User: The target is a helix-turn-helix DNA binding domain protein: MSNYVRLYPWTLKHAAVLELTPRARLAYIELLADVATHPQDHVTEKWLHRLIRKDHREALLAAGLIVRNTDGTYTVVQPSGMYAPLRTPETAAG

The starting design is a 71-residue minibinder: SPANLAIIFEGPNGVLSKKEQKKGIRELFRDLIEDSPDDPEFRKLLREMGRDQLANADKNRDPFLAYKASQ

Predicted structure:
Amino acid sequence: MSNYVRLYPWTLKHAAVLELTPRARLAYIELLADVATHPQDHVTEKWLHRLIRKDHREALLAAGLIVRNTDGTYTVVQPSGMYAPLRTPETAAG
Amino acid sequence: SPANLAIIFEGPNGVLSKKEQKKGIRELFRDLIEDSPDDPEFRKLLREMGRDQLANADKNRDPFLAYKASQ
Repeated sequence: MSNYVRLYPWTLKHAAVLELTPRARLAYIELLADVATHPQDHVTEKWLHRLIRKDHREALLAAGLIVRNTDGTYTVVQPSGMYAPLRTPETAAG
Repeated sequence: SPANLAIIFEGPNGVLSKKEQKKGIRELFRDLIEDSPDDPEFRKLLREMGRDQLANADKNRDPFLAYKASQ
């Protein structure tokens, strides 16, 4: 399936995104593309679990890039703003 | 699959020029590769994806058509 994602260049320089491992960062970009092709902003838990590995889902939650809603669905957050926070993430063993 | 993804960078005034698209693509994949020093399989994948995304940027003669095709 062909997808595309529209990104502001500064989105990928946001600290929340930079703190992800590179594999999780790519998974986030793919998740953004998947959401862009759907009519709704909410992602079901079943759909999220099908798309994103557990360790990556946990990293995205911790970074605030996905947020669990009260009904158990998830909202995918694209951080805005021109500046990344100061720190680059330290490399973590995967 | 990442190979089926077309990355399109936008600015406040719409889709960026072809030159700016390629710069953004190169920077993205360079950063991912540099952040993956102990993952040779992923580095290989990222190099291949980067080439594919640059080729996609070259093939887009009309960014509006590429955007329309994704709707």

Where do they meet?

Advisor: A binder strand pairs with the target's strand through backbone hydrogen bonds to Asn3, Val5 and Leu7. The binder's helices cover a neighboring helical surface that includes the target's Pro22, Arg23, Arg25, Leu26 and Ile29. All structures and outcomes here are computed rather than measured, and real binding may differ.

User: What does L5F do?

Advisor: Leu5, on the binder's strand, rests against the target's Tyr4 and Val5. Phenylalanine is predicted to boost binding, and this design becomes the template for further substitutions. The ring leaves Tyr4, keeps Val5 and reaches the target's Ile29, Glu30 and Ala33, probably helping by bridging strand and helix. The binder's Ile7 also gains packing, although its Asn4 loses a backbone hydrogen bond.

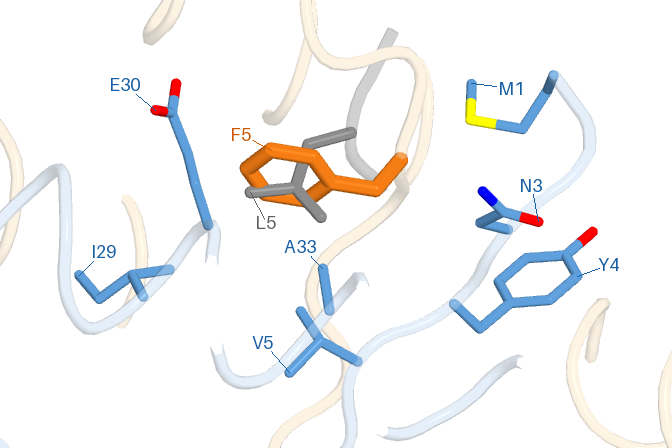
L5F, with the old side chain gray, the new one orange and target residues blue, including Tyr4, Val5, Ile29, Glu30 and Ala33. Dashes in these pictures mark polar contacts in a single prediction; the description keeps to bonds found in a majority of the models.

User: And F5Y?

Advisor: This adds a hydroxyl to the ring lying against the target's Val5, Ile29, Glu30 and Ala33. Predicted binding is essentially unchanged, so the template keeps Phe5. Tyrosine holds all those contacts except Ile29, suggesting that either aromatic ring suits the site.

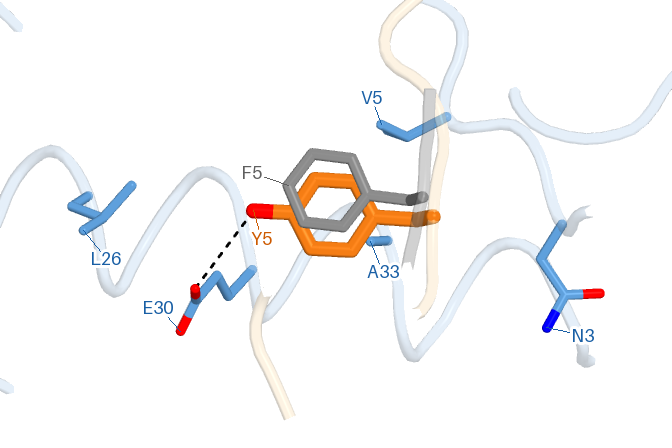
F5Y near the target's Val5, Glu30 and Ala33, with the old binder laid onto the new pose.

User: What about F42W?

Advisor: Phe42, in the binder's second helix, sits against the target's Pro22, Arg23 and Leu26. The tryptophan design is expected to be a much weaker binder. It has no reliable placement on the target, so the idea that the larger ring cannot fit is only an inference.

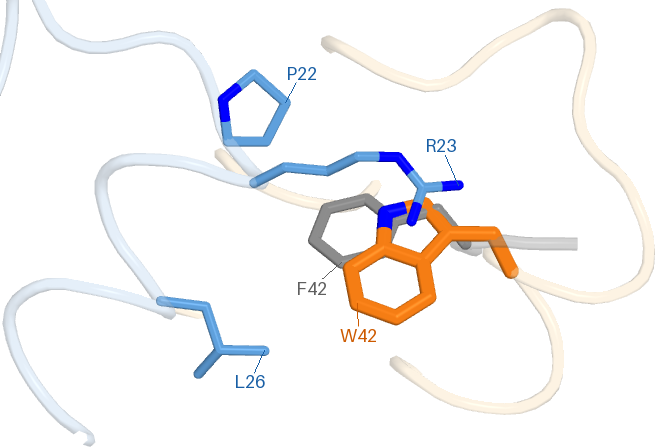
F42W beside the target's Pro22, Arg23 and Leu26.

User: How does L32V fare?

Advisor: Leu32, in the binder's first helix, touches the target's Pro22 and Arg25. Valine is predicted to diminish binding sharply, and the arrangement of the complex becomes uncertain. It has less reach and is less suited to helices, either of which could matter.

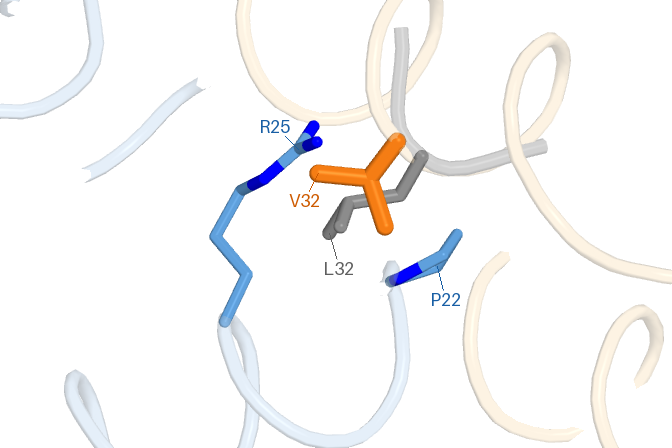
L32V with the target's Pro22 and Arg25.

User: What happens with D39Y?

Advisor: Asp39, in a binder loop, forms a salt bridge with the target's Arg23. A far weaker binder is expected from this substitution. No dependable pose emerges, but a neutral tyrosine cannot replace the charge pairing, which may account for the loss.

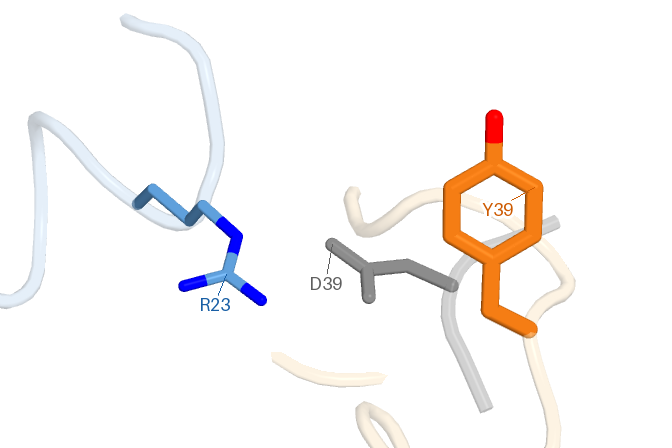
D39Y near the target's Arg23, with the variant laid onto the earlier design's pose.

User: And F42L?

Advisor: Leucine replaces the binder ring that meets the target's Pro22, Arg23 and Leu26. This is predicted to diminish binding. Leu42 keeps Pro22 and Arg23 but misses Leu26, and the binder's Phe9 loses the target's Leu12. The smaller side chain seems to underfill the patch.

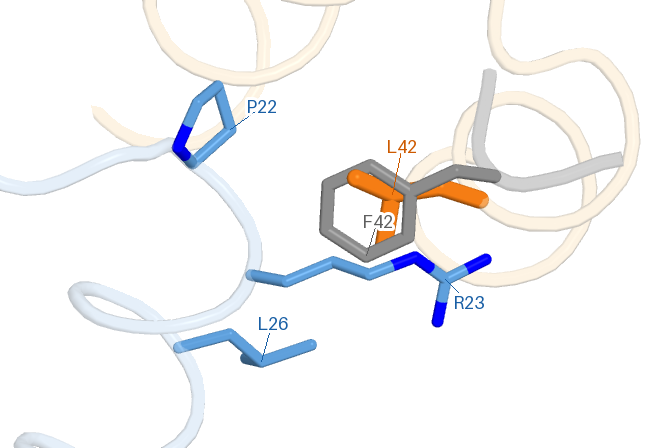
F42L alongside the target's Pro22, Arg23 and Leu26.

User: How does F5I compare with the template?

Advisor: The binder's Phe5 spans the target's Val5, Ile29, Glu30 and Ala33. With isoleucine, the design is expected to be a weaker binder. Ile5 touches the target's Tyr4, Val5 and Ala33 but covers less of the helix, so hydrophobicity without a ring's reach appears insufficient.

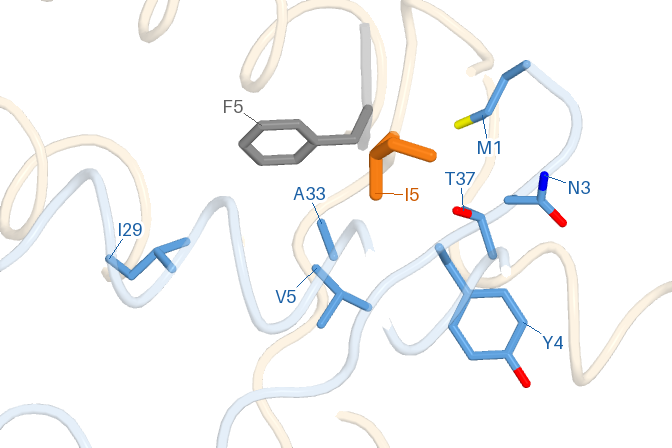
F5I among target residues including Tyr4, Val5, Ile29 and Ala33.

User: What does F64T change?

Advisor: Phe64, in the binder's second helix, only grazes the target's Arg6. Threonine leaves predicted binding about where it was, and the template stays. Thr64 makes no lasting target contact, and the binder's Phe9 loses the target's Leu12. The Phe64 ring apparently contributes little in this template.

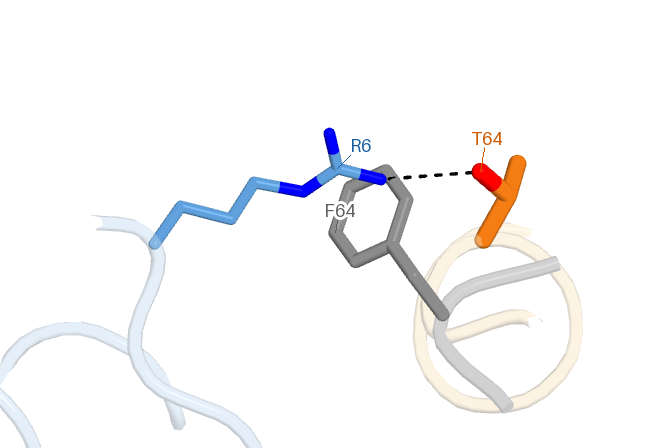
F64T near the target's Arg6, with the old binder laid onto the new pose.

User: What about G24E?

Advisor: Gly24, in the binder's first helix, has no consistent contact with the target. The glutamate design is expected to be a stronger binder, so G24E joins L5F in the template. Glu24 lies against the target's Pro9 and forms a salt bridge with its Lys13, while the binder's Ala66 replaces Tyr67 against the target's Tyr4. The charge pair may explain the gain, and replacing glycine may also steady the helix.

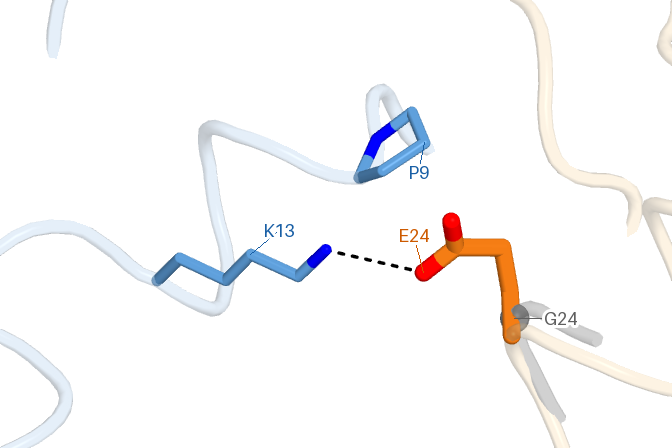
G24E with the target's Pro9 and Lys13.

User: And F5D?

Advisor: In this template, Phe5 touches the target's Asn3 as well as Val5, Ile29, Glu30 and Ala33. Aspartate is predicted to diminish binding greatly. Only the Asn3 contact survives. A short, charged side chain probably leaves the nonpolar surface uncovered and may be repelled by Glu30.

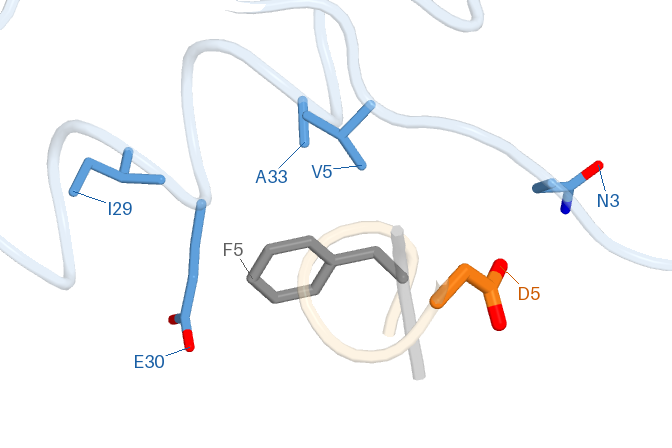
F5D amid the target's Asn3, Val5, Ile29, Glu30 and Ala33.

User: What does F9G do?

Advisor: Phe9, on the binder's strand, nestles against the target's Leu7, Pro9 and Leu12. The result is expected to be a much weaker binder, with no trustworthy pose. Glycine removes the side chain and adds flexibility, so both packing and strand pairing could suffer.

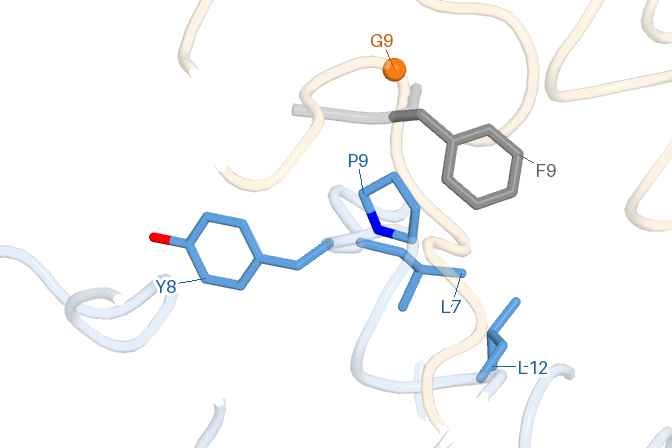
F9G near the target's Leu7, Tyr8, Pro9 and Leu12, with the variant laid onto the earlier design's pose.

User: How about L32F?

Advisor: This enlarges the binder leucine that contacts the target's Pro22 and Arg25. The substitution is predicted to diminish binding. Phe32 adds the target's Leu26 and Ile29, and the binder gains some packing elsewhere. However, its Glu24 loses the salt bridge, and its Leu28 and Phe9 lose the target's Ile29 and Leu12, respectively. The ring may make its contacts at its neighbors' expense.

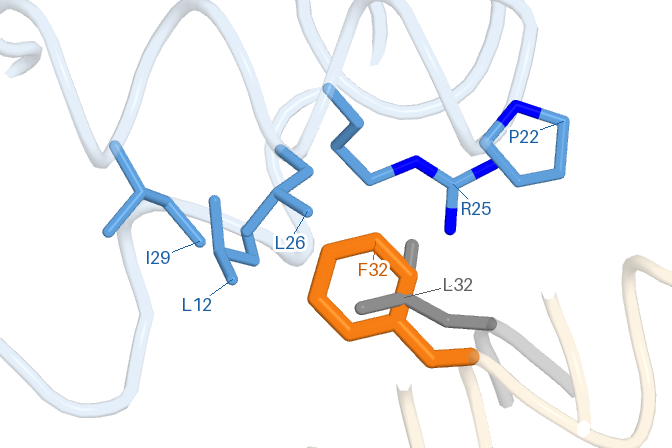
L32F with the target's Leu12, Pro22, Arg25, Leu26 and Ile29.

User: What happens with F42D?

Advisor: An acid replaces the binder ring covering the target's Pro22, Arg23 and Leu26. A far weaker binder is expected. Asp42 forms a salt bridge with Arg23, and the binder's Leu32 picks up Leu26, but these apparently cannot make up for the ring's nonpolar packing.

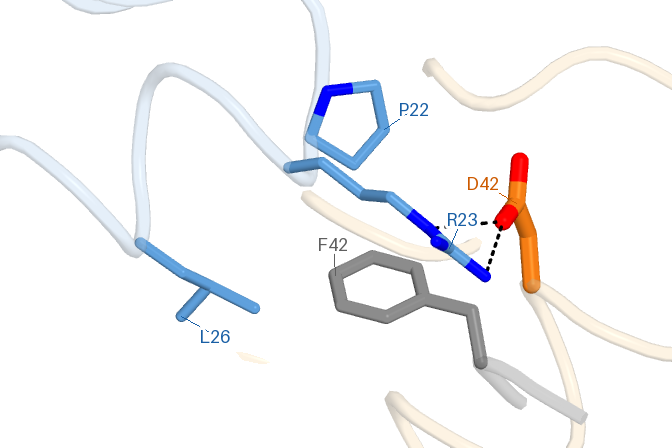
F42D next to the target's Pro22, Arg23 and Leu26.

User: And S36Y?

Advisor: Ser36, in a binder loop, just brushes the target's Pro22. Tyrosine here is predicted to diminish binding severely. It does lie against the target's Pro22 and Arg23, so the contacts do not explain the result.

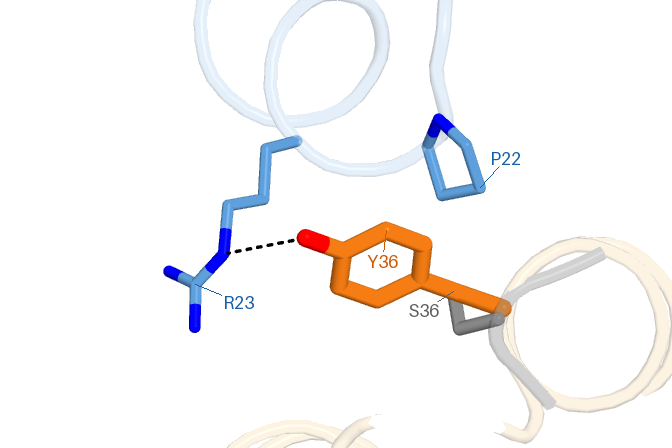
S36Y beside the target's Pro22 and Arg23.

User: How does E10F fare?

Advisor: Glu10, on the binder's strand, forms a salt bridge with the target's Arg6, shares a backbone hydrogen bond with its Leu7 and touches its Tyr8. With phenylalanine, the design is expected to be a much weaker binder. Its position on the target is unresolved, though losing the charge pair is a plausible cause.

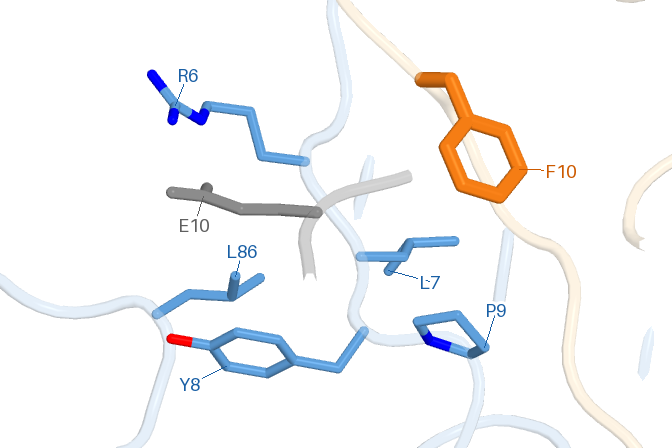
E10F near the target's Arg6, Leu7, Tyr8 and Pro9, with the variant laid onto the earlier design's pose.

User: What about P63D?

Advisor: Pro63, in the binder's second helix, makes no persistent target contact. Aspartate is predicted to boost binding, and it enters the template. Asp63 only skims the target's Tyr4, but the binder's Phe64 now settles against Tyr4 and Arg6. The binder's Asp35 shifts its packing from the target's Pro22 to Arg25, while its Phe9 and Glu24 lose the target's Leu12 and Pro9, respectively. The benefit may be indirect, with proline's removal letting the helix position Phe64 better.

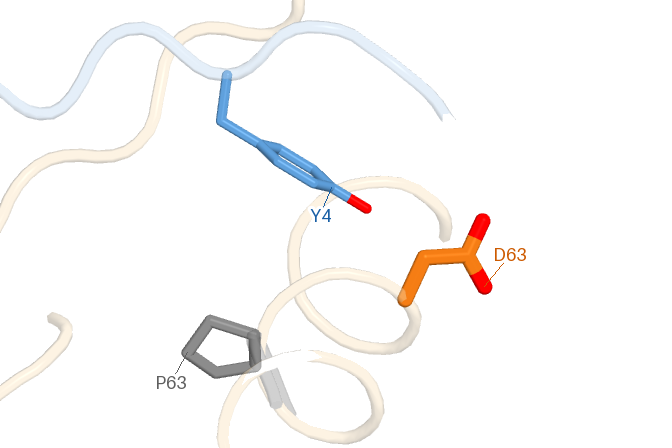
P63D near the target's Tyr4, with the old binder laid onto the new pose.

User: Which design comes out best overall?

Advisor: The one carrying L5F/G24E/P63D: SPANFAIIFEGPNGVLSKKEQKKEIRELFRDLIEDSPDDPEFRKLLREMGRDQLANADKNRDDFLAYKASQ

It is expected to be a much stronger binder than the start, and its interface is modelled with confidence. In this complex the binder's Glu27, rather than Glu24, pairs with the target's Lys13.

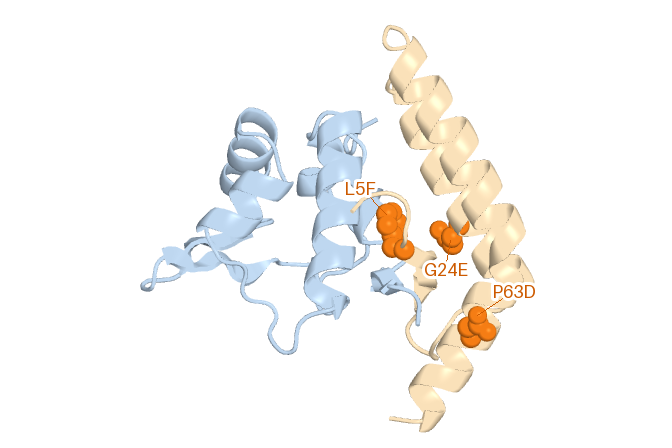
The final complex, with the target pale blue, the binder pale orange and the L5F/G24E/P63D side chains as orange spheres.

User: What does this target want from a binder?

Advisor: The predictions favor a strand that pairs through the backbone of binder positions 6, 8 and 10, supported by nonpolar side chains of the proper size. On the binder, that means phenylalanine or tyrosine at 5 to bridge the target's strand and helix, Phe9 against the target's Leu7 and Pro9, and Leu32 and Phe42 around its Pro22.

They also favor acids facing the target's basic residues: binder Glu10 for Arg6, Asp35 for Arg25, Asp39 for Arg23, and a first-helix glutamate for Lys13. At binder position 63, aspartate is preferred to proline.

The binder substitutions to avoid, on these predictions, are aliphatic or acidic residues at 5 and 42, glycine at 9, and the aromatic replacements tried at 10, 36 and 39. Extra contact alone is no guide, and at 32 and 42 both the larger and the smaller side chains tried are predicted to diminish binding.